Nanobody variants against an Oxalobacteraceae general stress protein

The target was a general stress protein from Oxalobacteraceae: MQDWTTFYEKISAIKFAMLVTHDADGLMEARPFTTQAAGRDGAVWFFTATDSEAVADIRQNPTVLLCYADSSEHRFISSSGTASLVQDRALMEELWKPAFKLFFPQGLDDPALTLLRVDILKADIWDSGKSKMEQMLTMAKAAVGIDIDKDDLGKHSVLKK

The starting nanobody, numbered sequentially like the target, was: QVQLVESGGGLVQAGGSLRLSCAASESISSLGRMGWFRQAPGPEREFVATIRISDGITYYRNSVKGRFTISRDNAKNTVYLQMNNMKPEDTAVYYCAATKGKYYFSEFSPIYWGQGTQVTVSS

All structures and binding changes below come from a model's assessment of each variant's interface, and none was measured.

E107H, in the binder's CDR3, was predicted to weaken binding. E107 had rested against target F16 and T34, with a backbone hydrogen bond to T34, whereas histidine found no stable partner. Binder Y104, F105 and F108 each lost a contact too, suggesting that the surrounding loop had been disturbed. The starting design remained the baseline.

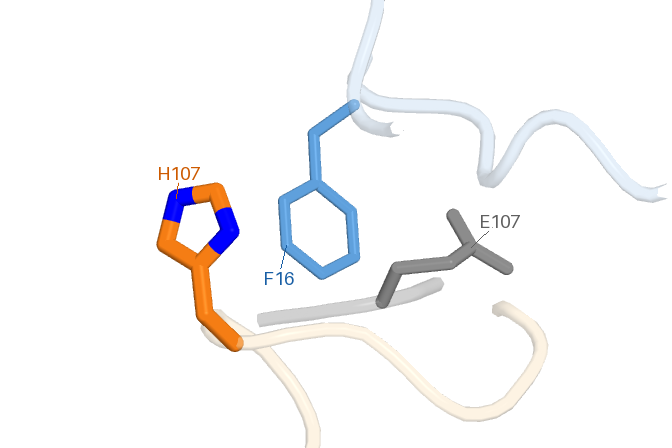
E107H near target F16, with the old side chain in gray, the new one in orange and target residues in blue. In every panel, a dashed line is a polar contact in that particular model; the description keeps to bonds found in a majority of the models.

F105G, also in CDR3, scored above the starting design and became the baseline. The phenylalanine had packed against target F47, F100 and F104, while glycine only grazed target R31 and F33. Losing aromatic contacts does not explain a gain, but removing the ring may have let the loop settle differently.

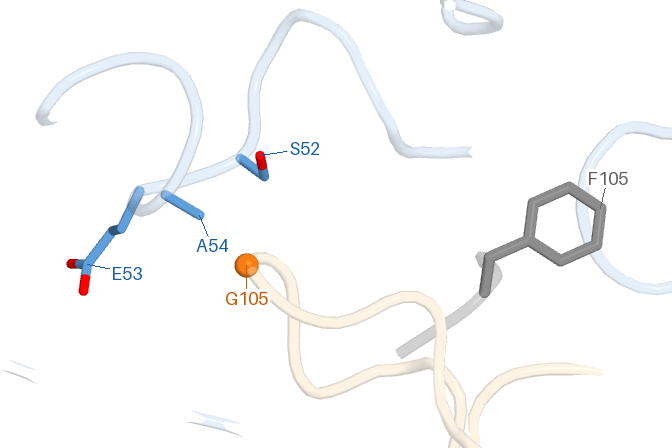
F105G with target S52, E53 and A54.

R33Y/Y104R was predicted to strengthen binding and was carried forward. In CDR1, Y33 lay against target L102 and F103 as arginine had, offering an uncharged ring to these hydrophobic helix residues. In CDR3, Y104 had only brushed target D51 and S52, but R104 packed against target A49 and F104 and formed a salt bridge with target D110. Binder T50 and A97 also gained contact with target L102, T50 through a hydrogen bond to its backbone. Either mutation could have supplied the benefit.

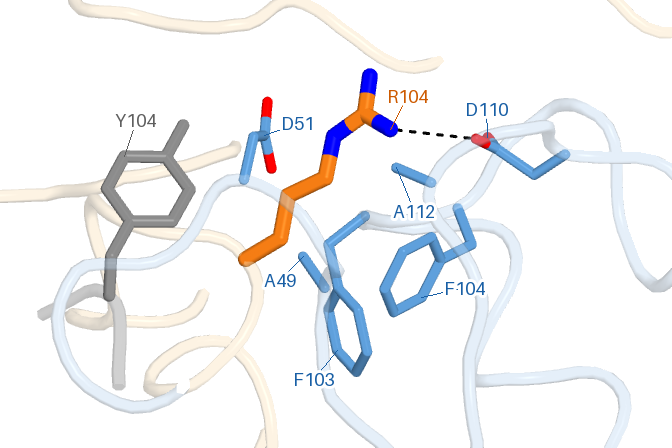
Y104R with target A49, D51, F103, F104, D110 and A112.

E107I/P110I left predicted binding about the same, so the baseline stayed. Binder E107, which by now lay against target F103, gave way to an isoleucine that just reached target P32. Isoleucine at binder position 110 kept proline's contact with target F16, and binder F108 lost its backbone hydrogen bond to target T34. The added hydrophobic bulk brought no evident return.

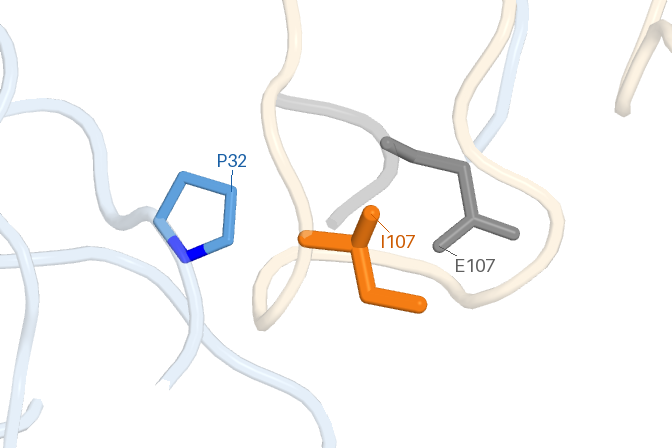
E107I with target P32.

G105F underperformed the baseline in silico and was dropped. Glycine had been in light contact with target P32, F33, T48, A49 and S52, while the restored ring packed only against target F104. This reversal supported the idea that the loop fitted better without a large side chain there.

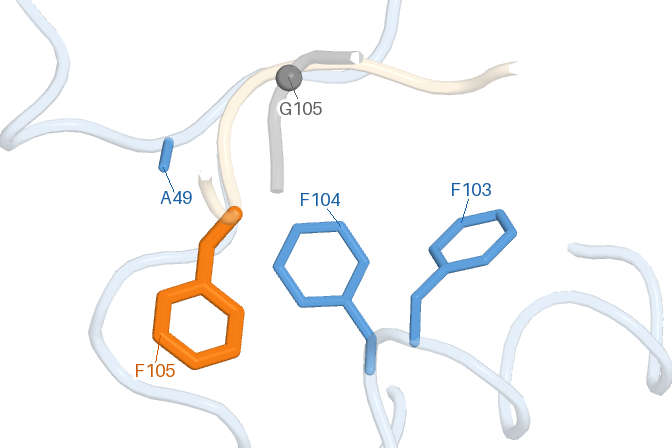
G105F with target A49, F103 and F104.

R104K/G105D/S106E scored level with the baseline and was not adopted. Lysine gave up arginine's salt bridge to target D110 and its packing, instead meeting target D51 and making a hydrogen bond between its backbone and that of target E53. Binder D105 had no lasting contact, E106 pressed more closely on target P32 than serine had, and binder F108 reached target L113. Gains and losses may have canceled.

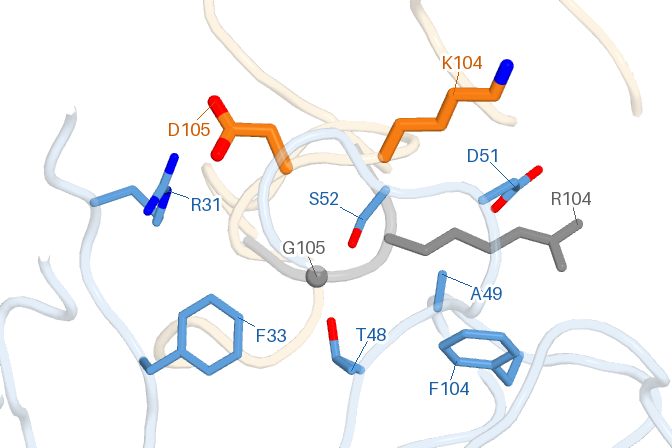
R104K and G105D with target R31, F33, T48, A49, D51, S52 and F104.

E107L was computed to be unfavorable, leaving the baseline in place. Glutamate had packed against target F103, but leucine only skimmed that ring and target T34. Binder F108 also lost target F103, although binder S106 gained target F33. An aromatic neighbor was evidently not enough to make a hydrophobic side chain useful here.

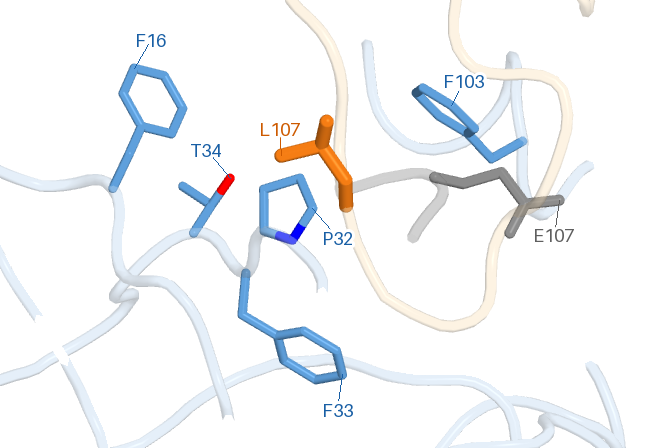
E107L with target F16, P32, F33, T34 and F103.

Y33V/Y59M/R104Y scored far below the baseline and was discarded. The smaller V33 held target L102 but no longer reached target F103. In CDR2, M59 kept tyrosine's contact with target P105 and added target Q106. Binder Y104 retained target A49 but lost target F104 and the salt bridge to target D110. The pose shifted, and binder T50 lost its hold on target L102 and P105. With several anchors gone together, no single mutation could be blamed.

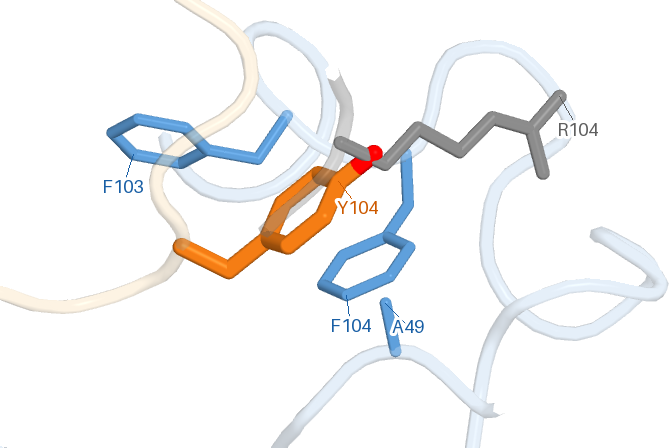
R104Y with target A49, F103 and F104.

Y103D/S109A/P110S outperformed the baseline in silico and replaced it. Binder Y103 had leaned on target E53, whereas aspartate sat against target S52 and hydrogen-bonded to the backbone of E53, a plausible role for a short carboxylate at a helix. Serine at binder position 109 had hardly engaged the target's strands, but alanine fitted against F16, P32 and F33, with a backbone hydrogen bond to T34. Binder S110 gave up proline's contact with target F16, and binder I111 traded target A99 and L102 for F100. The gain belonged to the three mutations as a set.

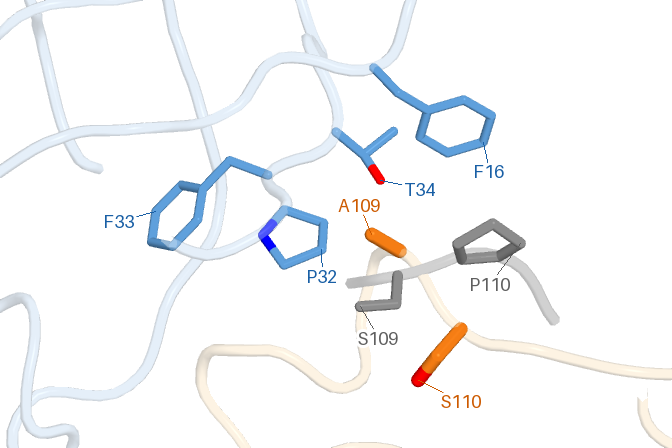
S109A and P110S with target F16, P32, F33 and T34.

E107D was predicted to strengthen binding further and joined the baseline. Aspartate packed against target F103 just as glutamate had, so the contacts did not account for the improvement. The shorter acid may have suited the shape of the loop.

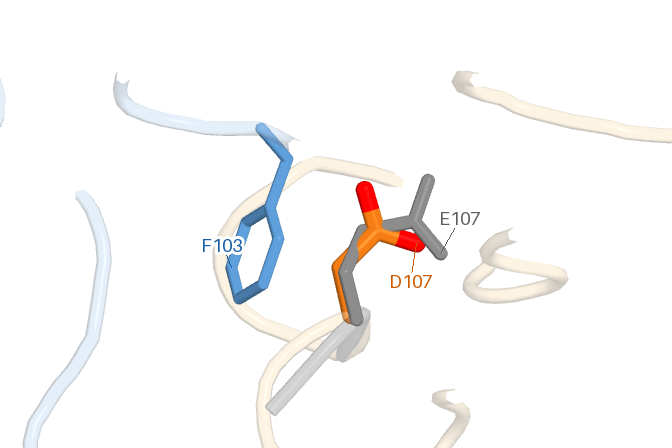
E107D with target F103.

T50G, in CDR2, made no appreciable difference to predicted binding and was not kept. Threonine had hydrogen-bonded to the backbone of target L102 and packed against L102 and target P105, while glycine scarcely met L102. Binder A97 and T99 lost that leucine too, but binder F47 and Y59 closed on it, with Y59 taking over the hydrogen bond. This substitution of partners probably absorbed the loss.

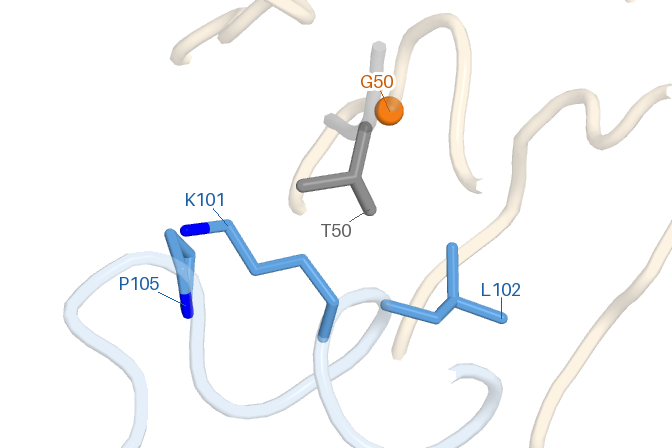
T50G with target K101, L102 and P105.

S106F/A109V/I111L was computed to be strongly unfavorable and was set aside. Like serine, binder F106 made only glancing contacts, now with target P32, F33, T34 and F103. V109 kept target F16 and P32 but lost F33. L111 exchanged isoleucine's packing on target F100 and F103 for slight contact with A99 and L102. Binder D103 lost its hydrogen bond to target E53, and binder F108 lost target L113. Together, the added bulk and altered branching seem to have spoiled a close fit.

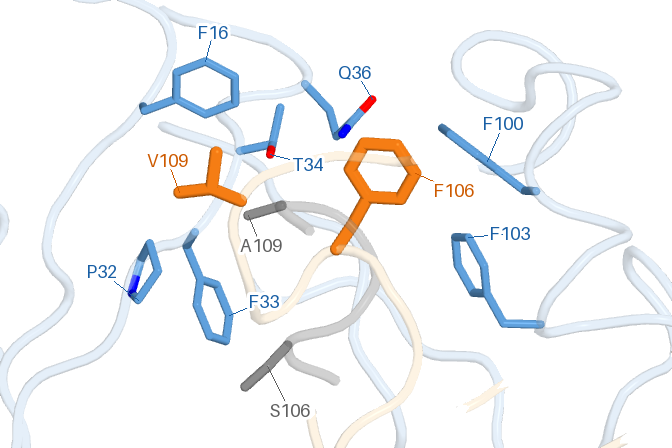
A109V and S106F with target F16, P32, F33, T34, Q36, F100 and F103.

T50R/A98M/G105N fell far below the baseline in silico and was not retained. Binder R50 preserved the hydrogen bond to target L102 and the contact with target P105, but stopped packing on L102. M98 remained as marginal to that leucine as alanine had been. Unlike glycine, N105 packed against target F33 and T48 and hydrogen-bonded to the backbones of target P32 and T34. Binder R104 also gained a salt bridge to target D51. However, binder D103 lost target S52 and E53, and binder A97 lost target L102, which may have outweighed the new polar contacts.

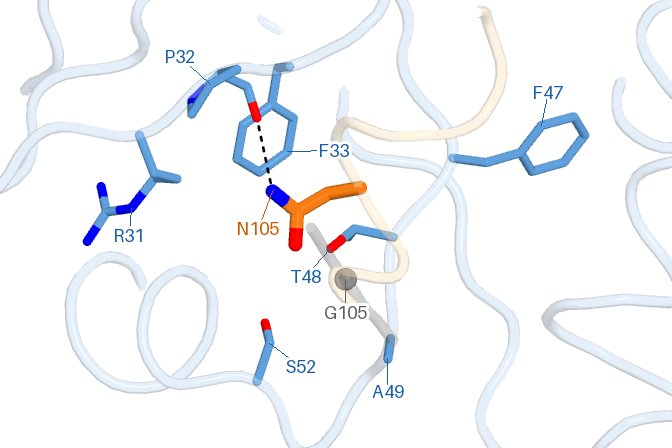
G105N with target R31, P32, F33, F47, T48, A49 and S52.

G105F, made on the current baseline, was predicted to weaken binding sharply and was rejected. The ring packed against target A49 and F104, replacing glycine's light contacts with target F33, F47, T48, A49 and S52. Binder D103 and R104 lost their hydrogen bonds to the backbones of target E53 and F103, respectively, and binder I111 lost target F100. The ring appeared to win its own contacts at its neighbors' expense.

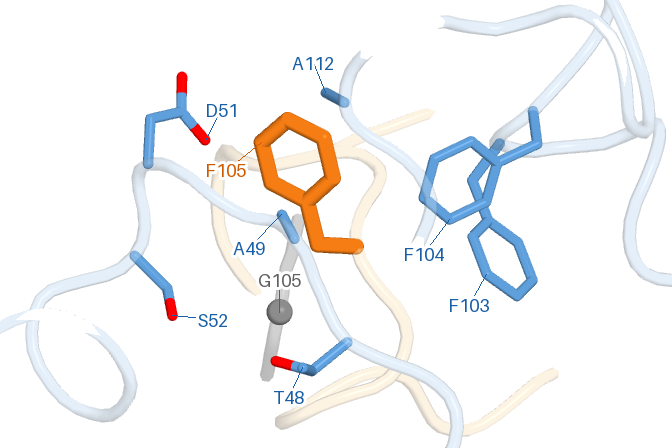
G105F with target T48, A49, D51, S52, F103, F104 and A112.

F108Y scored far below the baseline, which was kept. Binder F108 had nestled among target F47, T48, F100, F103, F104 and L113, with a backbone hydrogen bond to target T34. Tyrosine retained target F100 and F103 but lost the other packing and the hydrogen bond, lying against target T34 and Q36 instead. Binder D107 and A109 shed contacts as well. The largely hydrophobic pocket probably could not accommodate the added hydroxyl.

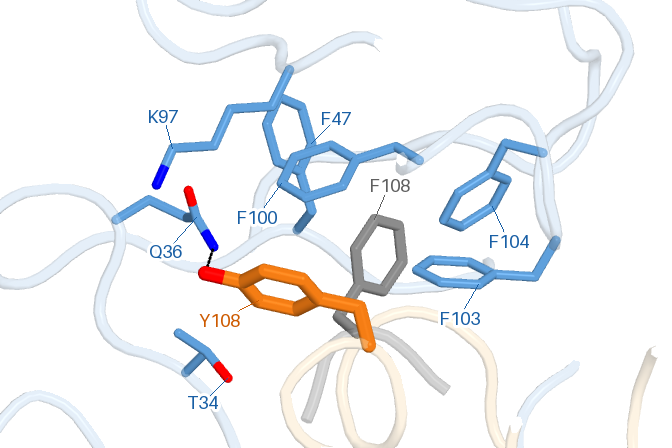
F108Y with target T34, Q36, F47, K97, F100, F103 and F104.

The best design carried R33Y/Y103D/Y104R/F105G/E107D/S109A/P110S. It had a confidently modeled interface and was predicted to bind far better than the start: QVQLVESGGGLVQAGGSLRLSCAASESISSLGYMGWFRQAPGPEREFVATIRISDGITYYRNSVKGRFTISRDNAKNTVYLQMNNMKPEDTAVYYCAATKGKDRGSDFASIYWGQGTQVTVSS

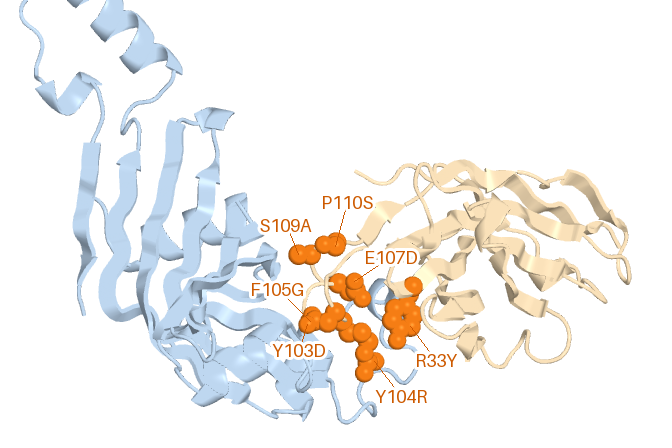
The final complex, with the target in pale blue, the binder in pale orange and side chains that differ from the start as orange spheres.

The predictions favored a binder that covered the target's hydrophobic helix face at A99, F100, L102 and F103 and reached the adjoining strands. Phenylalanine at binder position 108 filled the pocket between them, flanked by a small A109 on target F16, P32 and F33 and by I111 on target F100 and F103. Binder Y33, F37, T50, A97 and T99 surrounded target L102, although T50 was replaceable. At the polar edge, binder K102 and R104 formed salt bridges with target E53 and D110, and binder D103 bonded to the backbone of E53. Support for Y33, D103, R104 and A109 came only from combined mutations.

Single mutations gave the clearest guidance, favoring glycine over phenylalanine at binder position 105, a short acid at 107 and phenylalanine over tyrosine at 108. The predictions argued against histidine or leucine at 107, against enlarging 106 and 109 while reshaping 111, and against new contacts that cost the rest of CDR3 its fit.